User: What are the target and the starting design, and how do they sit together?

Expert: The target is a DUF2867 domain-containing protein from an unclassified Mycobacterium, possibly one domain of it: MKLPDSDHFSRQWLIHDFTRDFRFEGVWALPTPGGQDDFPRLVRILTGFDEARQPGSLIGALFAIRETVGRMFGWDGRLAGGGRPSLRRRLPAELAADPQAVTLPMGLVPLYQTDCEWAAELINKTVHGVAHVGWTQHGPGDYRGQIAMLVKPNGLLGRVYLAAIAPFRYLIIYPRLLRWVGRKWSAAGA

The starting design is a 66-residue minibinder: DDDDDDDDDEEIRKLLAKLFAEAAVQAAKVLDEANGDDDDEVSEEEIEEVEAFLRALMRIYFFLAR

Co-folded model of the target and the binder:
Amino acid sequence: MKLPDSDHFSRQWLIHDFTRDFRFEGVWALPTPGGQDDFPRLVRILTGFDEARQPGSLIGALFAIRETVGRMFGWDGRLAGGGRPSLRRRLPAELAADPQAVTLPMGLVPLYQTDCEWAAELINKTVHGVAHVGWTQHGPGDYRGQIAMLVKPNGLLGRVYLAAIAPFRYLIIYPRLLRWVGRKWSAAGA
Amino acid sequence: DDDDDDDDDEEIRKLLAKLFAEAAVQAAKVLDEANGDDDDEVSEEEIEEVEAFLRALMRIYFFLAR
Repeated sequence: MKLPDSDHFSRQWLIHDFTRDFRFEGVWALPTPGGQDDFPRLVRILTGFDEARQPGSLIGALFAIRETVGRMFGWDGRLAGGGRPSLRRRLPAELAADPQAVTLPMGLVPLYQTDCEWAAELINKTVHGVAHVGWTQHGPGDYRGQIAMLVKPNGLLGRVYLAAIAPFRYLIIYPRLLRWVGRKWSAAGA
Repeated sequence: DDDDDDDDDEEIRKLLAKLFAEAAVQAAKVLDEANGDDDDEVSEEEIEEVEAFLRALMRIYFFLAR
């Protein structure tokens, strides 16, 4: 469920200090009802996405089809590399995640994790994107995750590309991500 | 027509065709705004890259809309 922008901006997230030049694209509630100490569980789901690439996985097949179609028609064959510098250079050294510590799908690279935040970035020729997850309280012992998306397009091609992919992001990618997280959250709750 | 996977593929193909058509529309709007601007910072190389991208979107659309 998409949330009002104030659900992100009313809190003092560290990401705000490093993304003043990024455009805010929205924030969504994650289907992850839990307690104060459950944020590491959410992070394991987010960072364990490679484990969902088992042979025969429907999610894995959908990502493979999408990536293959994109490469077949050549619209983004150079998405990795050649982009703007990593946000890691803006972080305190003790906070910055090892970019090789975990493999994330779609070229995402982890930025940092705290007791209540996790962030990752995507850098390619056309855009610099950030996914930010916050662990938020909504009552005594009543916590959930929320995910925000921030972007910075690079040049005209970046602006055009970002506009072109918006229908895919909002109508397919984000709903499937939320559903996948919810399924994994429910299964991991055992 | 001979299994449920074919029916799902037809529905997915139609959805993808619609999304690629909308993507082309949104991309063309951004390009038109850049060309209609007094902005002289957009290079011919950038325009050529964007036009190649638009051609790729349209090729995908026509493939899906068969």

Every structure and outcome here is computed, and nothing is measured. The binder's first helix lays L19, F20, E22, A23, Q26, V30 and A34 along a largely hydrophobic stretch of the target, from L156 to I172. On its second helix, V50 and F53 meet the same stretch, F53 also reaches target W75, and E49 forms a salt bridge with target K125.

User: What does L15V/E49R do? Binder L15 grazes target I172, and E49 rests on target L157 besides pairing with K125.

Expert: It is predicted to be tolerated, ranking about level with the start, which remains the parent. V15 brushes target L58 and R49 finds no lasting partner. Binder F53 leaves target L157, while E46 gains a hydrogen bond to that residue's backbone. The salt bridge appears dispensable here.

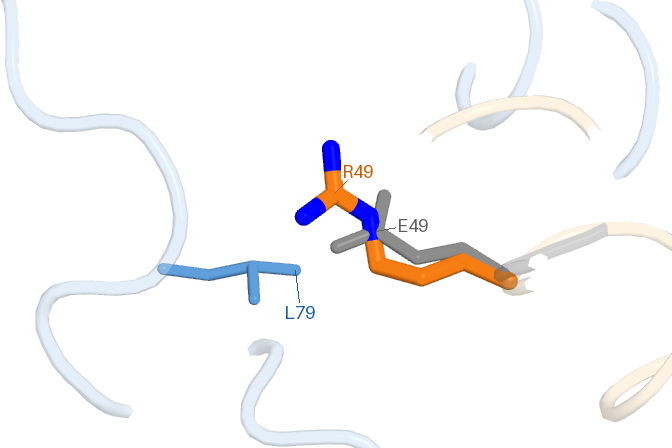
E49R near target L79, with the old binder overlaid on the new pose, the old side chain gray, the new one orange and target residues blue. Only one of the repeated predictions is pictured each time, with dashes for its possible hydrogen bonds; some don't hold up in repeat predictions, and the text doesn't count them.

User: And F20N/E22K/A27D? F20 lies against target F168, E22 against P167, and A27 just reaches V160 and A164.

Expert: This mutant ranks far worse, with no reliable placement on the target. Losing an aromatic ring and putting a charge beside nonpolar residues could both hurt, but their effects cannot be separated.

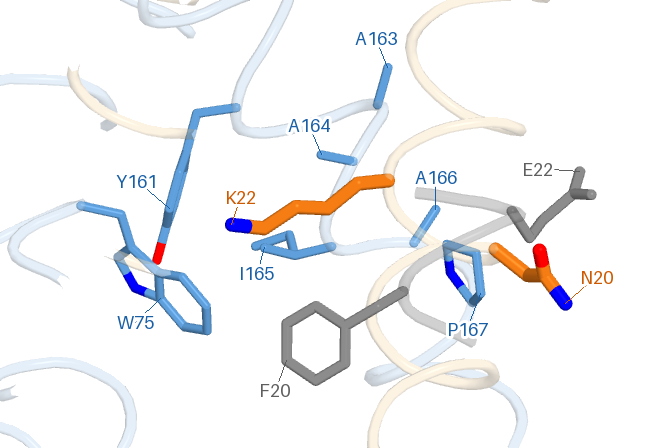
F20N and E22K on the parent's pose, with target residues including A163, A164 and P167.

User: In A23F/E46R/I60F, A23 sits on target A164, E46 hydrogen-bonds to the target's L156 backbone, and I60 has no stable contact. What happens?

Expert: The set is expected to reduce affinity sharply, and the binding mode becomes uncertain. A phenyl ring may not fit where alanine sits so close, and arginine cannot accept a backbone hydrogen bond as glutamate can.

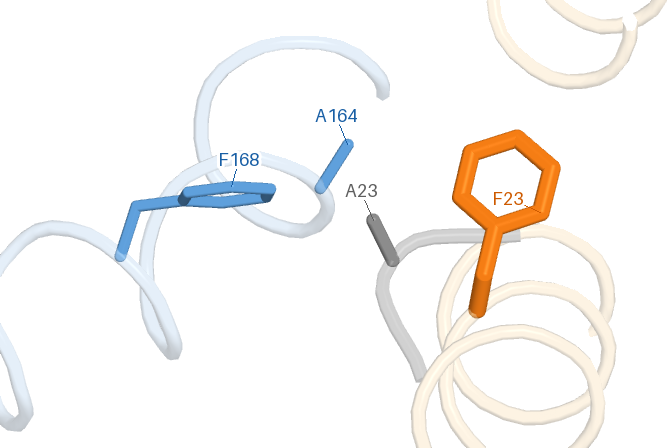
A23F on the parent's pose, beside target A164 and F168.

User: What about L16M/L19V/I60L? L16 skims target F168, L19 covers P167, F168 and I172, and I60 has no partner.

Expert: It ranks worse than the parent. Yet M16 reaches target L58 and L62, V19 keeps the old partners and adds L171, and L60 grazes I65. The contacts do not explain the drop, though valine's weaker preference for helices might contribute.

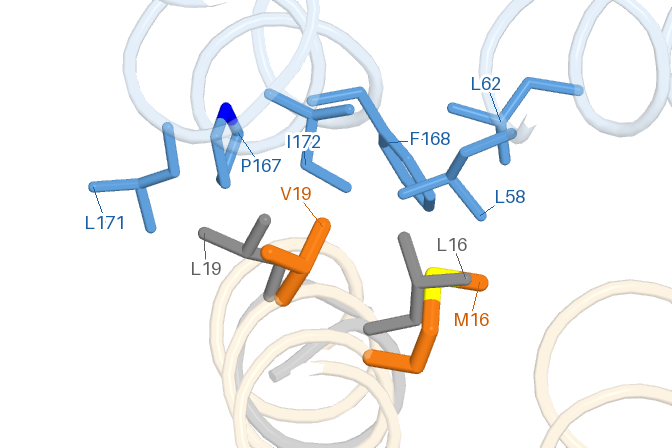
L19V and L16M, old binder overlaid on the new pose, with target L58, L62, P167, F168, L171 and I172.

User: How does E22Y/Q26Y/E46D fare? E22 touches target P167, Q26 touches A163, and E46 bonds to the L156 backbone.

Expert: The ranking hardly moves, so the parent stays. Both tyrosines lie on target P167, and Y26 keeps A163. D46 touches target L156 without the hydrogen bond, and binder E49 loses its salt bridge. Added packing may offset the lost polar contacts.

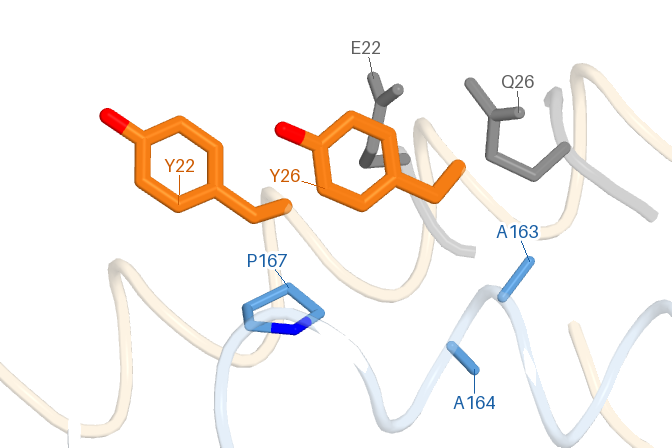
Q26Y and E22Y with target A163, A164 and P167.

User: Take L16Y/A34I/F53Q. L16 lightly meets target F168, A34 rests on L156, and F53 nestles among W75, L157, V160, Y161 and A164.

Expert: The combination is predicted to be severely damaging, and no dependable pose emerges. Trading a well-surrounded ring for a polar amide is a likely cause, although the bulkier residues at 16 and 34 may share the blame.

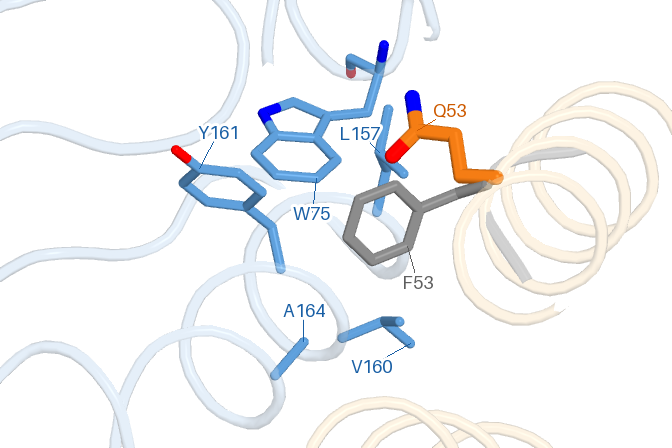
F53Q on the parent's pose, among target W75, L157, V160, Y161 and A164.

User: And A23I/A27S/E49S? A23 contacts target A164, A27 borders V160 and A164, and E49 meets K125 and L157.

Expert: It ranks far worse, and its position on the target is unresolved. Since the salt bridge can go at little cost, suspicion falls on the alanines, whose small side chains probably let the helices approach closely.

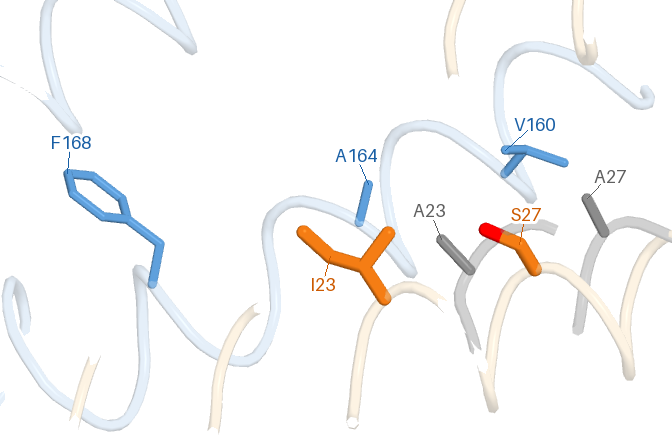
A23I and A27S with target V160, A164 and F168.

User: What comes of A34L/L57G? Binder A34 lies on target L156, and binder L57 only grazes target A164.

Expert: A large loss of affinity is expected, with no trustworthy pose. Leucine may crowd target L156, while glycine could loosen the binder's second helix and leave a cavity.

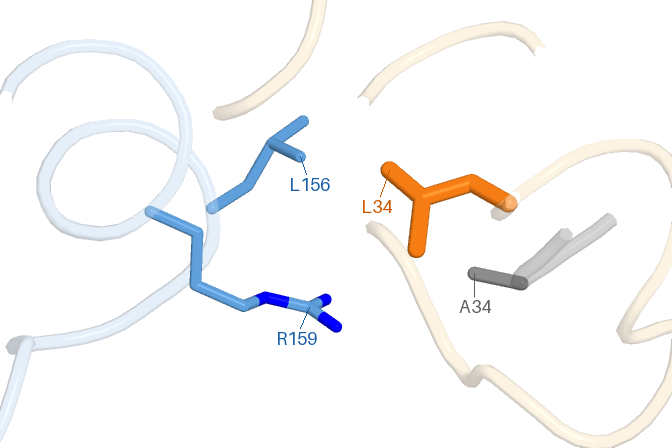
A34L beside target L156 and R159.

User: How about V42E/F53M/I60A? Loop residue V42 leans on target L156, F53 fills its site by W75 and Y161, and I60 holds no contact.

Expert: This one ranks worse and cannot be placed with confidence. A charge beside leucine and a flexible chain in place of the ring could each weaken hydrophobic packing.

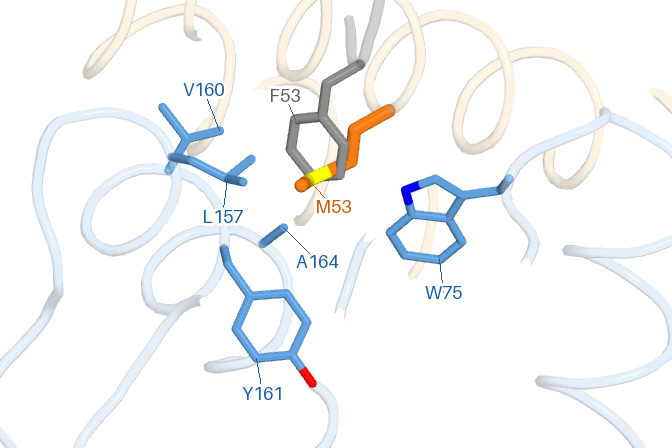
F53M with target W75, L157, V160, Y161 and A164.

User: What does Q26N do? Q26 rests against target A163.

Expert: It is predicted to be advantageous and becomes the parent. N26 still lies against target A163 and now hydrogen-bonds to its backbone, though binder F53 loses touch with target L157. The shorter side chain seems to put its amide at the right distance, and as the only substitution it earns the credit.

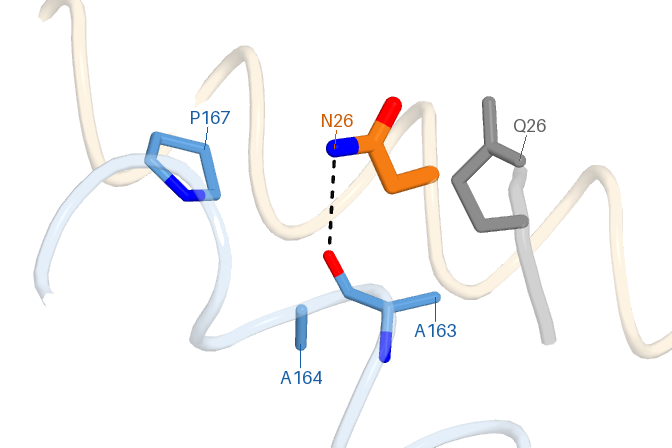
Q26N with target A163, A164 and P167.

User: And D7M/D39G/D40E? All are in binder loops, without steady target contacts.

Expert: The mutant ranks better and is carried forward. M7 brushes target S57 and L58, while G39 and E40 have no stable partners in this model. Elsewhere, binder D4 pairs with target R176 and binder L15 settles on target L58. The acidic tail may sit more favorably, but no single substitution can be credited.

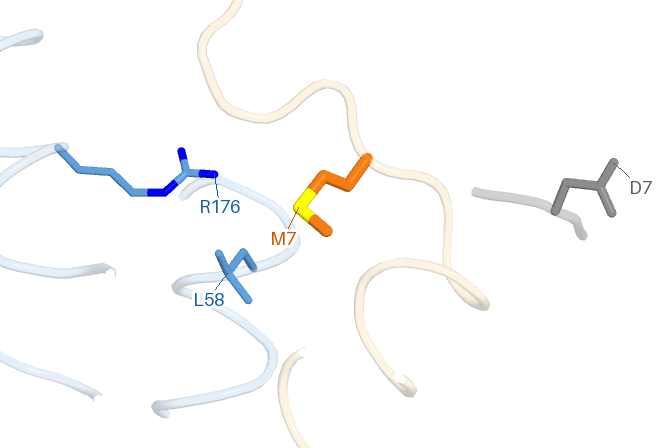
D7M, old binder overlaid on the new pose, with target L58 and R176.

User: In E45D/V50I/Y61H, only V50 touches the target, at L156, L157 and V160. What is the result?

Expert: These are expected to enhance affinity, and all pass into the parent. I50 keeps the same partners, while D45 and H61 stay off the target. Binder E46 now touches target L157 and bonds to its backbone, and binder E49 leaves L157 for a hydrogen bond with target W75. Isoleucine plausibly fills the patch more fully, though its effect is not isolated.

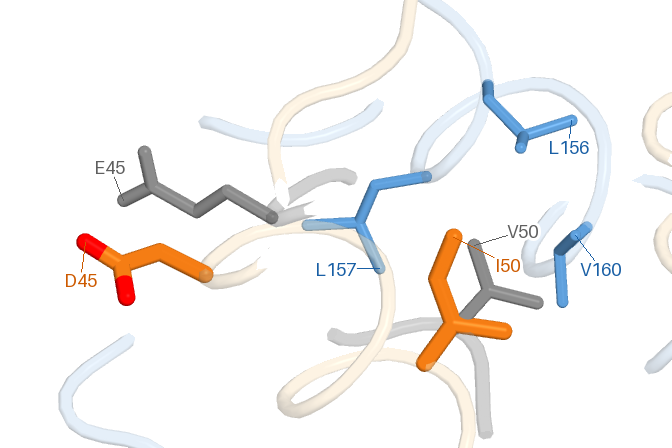
V50I and E45D with target L156, L157 and V160.

User: What about I12A/A56V? I12 skims target L58, and A56 sits on target F73.

Expert: The pair ranks better and gives the new parent. A12 still skims target L58, and V56 spans M72 and F73. Binder L15, L16 and E49 gain contacts with target I172, F168 and F73, respectively. Valine may cover more hydrophobic surface while alanine lets the first helix settle.

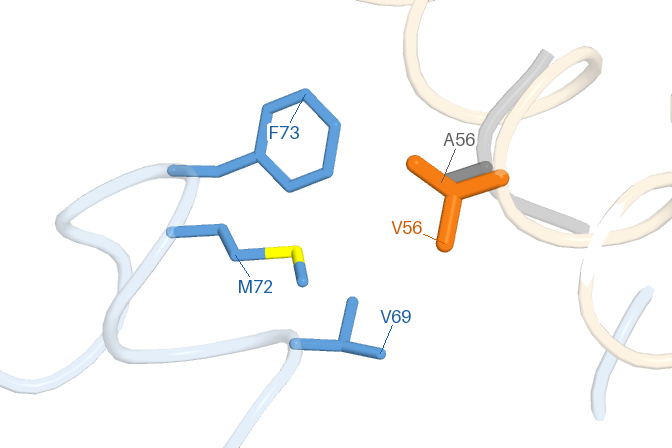
A56V with target V69, M72 and F73.

User: How does D5E/L16V/V42I compare? D5 forms a salt bridge with target R176, L16 contacts L58, L62 and F168, and V42 rests on L156.

Expert: It is predicted to be tolerated, without displacing the parent. E5 only grazes target R176, V16 keeps just L62, and I42 stays on L156, while binder E46 stops packing against target L157. These lost contacts appear to matter little.

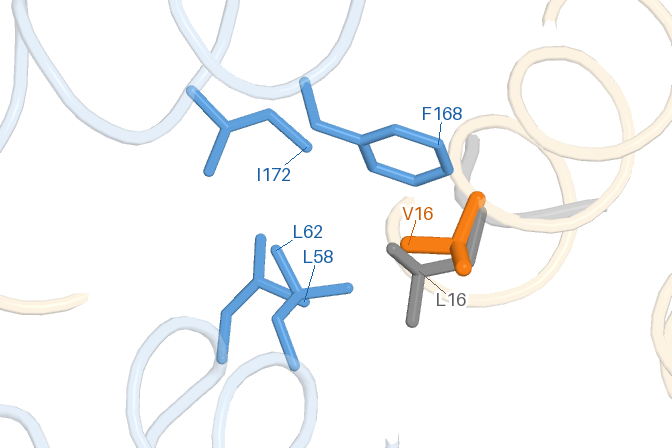
L16V with target L58, L62, F168 and I172.

User: And L31N/R59A? L31 just reaches target L156 and V160, and R59 has no regular partner.

Expert: The mutant ranks far worse. Contacts at both positions are unchanged, so they offer little explanation. Binder L15 and L16 lose target I172 and F168, although V30 gains A163 and E49 gains L157. Perhaps L31 supports the binder's own core, where asparagine would fit poorly.

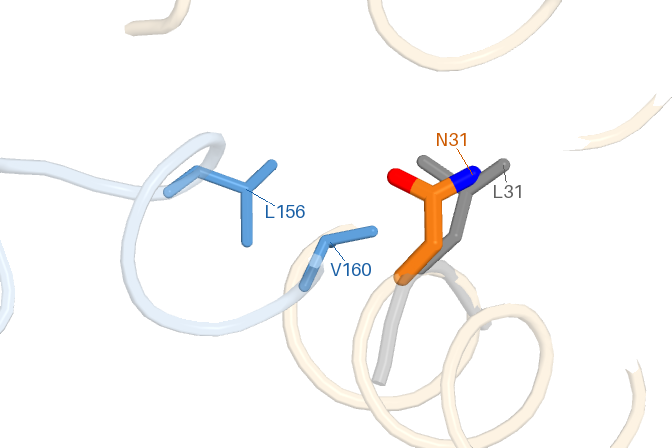
L31N beside target L156 and V160.

User: What does E40L/A52V/F53M do? In this parent, E40 pairs with target R159, A52 touches F73, and F53 contacts V69, F73, W75, V160, Y161 and A164.

Expert: It is expected to reduce affinity greatly. L40 loses the salt bridge, V52 stays on target F73, and M53 retains only F73, V160 and Y161. Binder E49 also loses its bond to target W75, and V56 leaves F73. Methionine probably underfills the site, with the lost charge pair possibly adding to the cost.

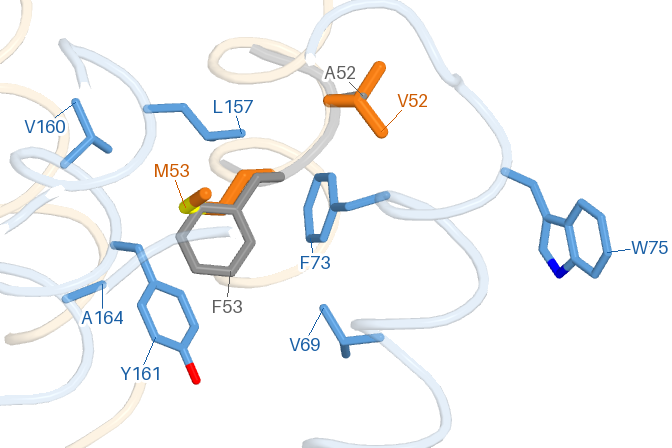
F53M and A52V with target residues including V69, F73, W75 and Y161.

User: Consider L15E/N26L/A27H. L15 lies on target I172, N26 bonds to the A163 backbone, and A27 borders V160, A163 and A164.

Expert: The set is predicted to be highly damaging, leaving no credible pose. Leucine cannot make that hydrogen bond, glutamate brings charge to a nonpolar contact, and histidine may be too large for the gap. Any of these could contribute.

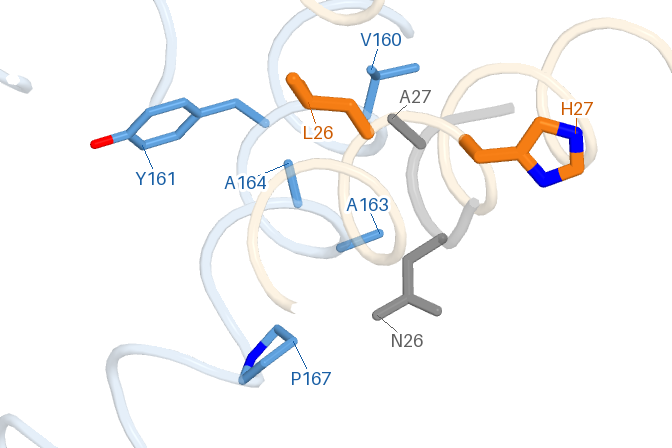
A27H and N26L on the parent's pose, with target V160, Y161, A163, A164 and P167.

User: And V30I/F53S? V30 meets target R159 and V160, and F53 occupies the site lined by V69, F73, W75 and Y161.

Expert: It ranks far worse. I30 adds target A163, but S53 keeps only F73. The first helix's contacts also shift, with binder L15 losing target I172 and L16 exchanging L58 and F168 for I65. Serine most likely leaves the hydrophobic site largely empty.

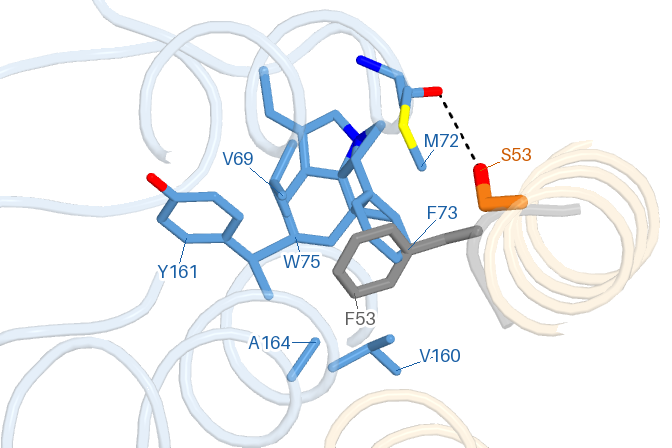
F53S with target residues including V69, F73, W75, V160 and Y161.

User: Which design is best overall?

Expert: The one carrying D7M/I12A/Q26N/D39G/D40E/E45D/V50I/A56V/Y61H, which ranks far better than the start and has a confidently predicted interface: DDDDDDMDDEEARKLLAKLFAEAAVNAAKVLDEANGDDGEEVSEDEIEEIEAFLRVLMRIHFFLAR

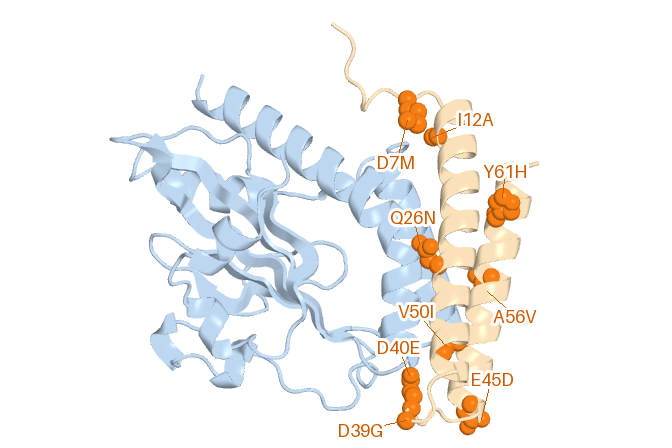
The final complex, with the target pale blue, the binder pale orange and side chains that differ from the start as orange spheres.

User: What does this target want from a binder?

Expert: The predictions favor broad hydrophobic coverage with well-placed polar groups at its edges. Binder F53 appears central, among target V69, F73, W75, V160, Y161 and A164: every mutant replacing it ranks lower, though each has other substitutions too. Medium-sized aliphatic residues suit the neighboring sites, with I50 on target L156, L157 and V160, and V56 on M72 and F73. Binder L15, L16, L19 and F20 cover the region around target F168 and I172.

The clearest single gain is asparagine at binder position 26, bonding to the target's A163 backbone. Acidic binder residues complement target K125, R159, R176 and R183, although the K125 and R176 pairs seem expendable.

Judging from combined substitutions, the predictions favor keeping alanine at binder positions 23, 27 and 34, and avoiding polar residues at 20, 31 and 53 or glycine at 57.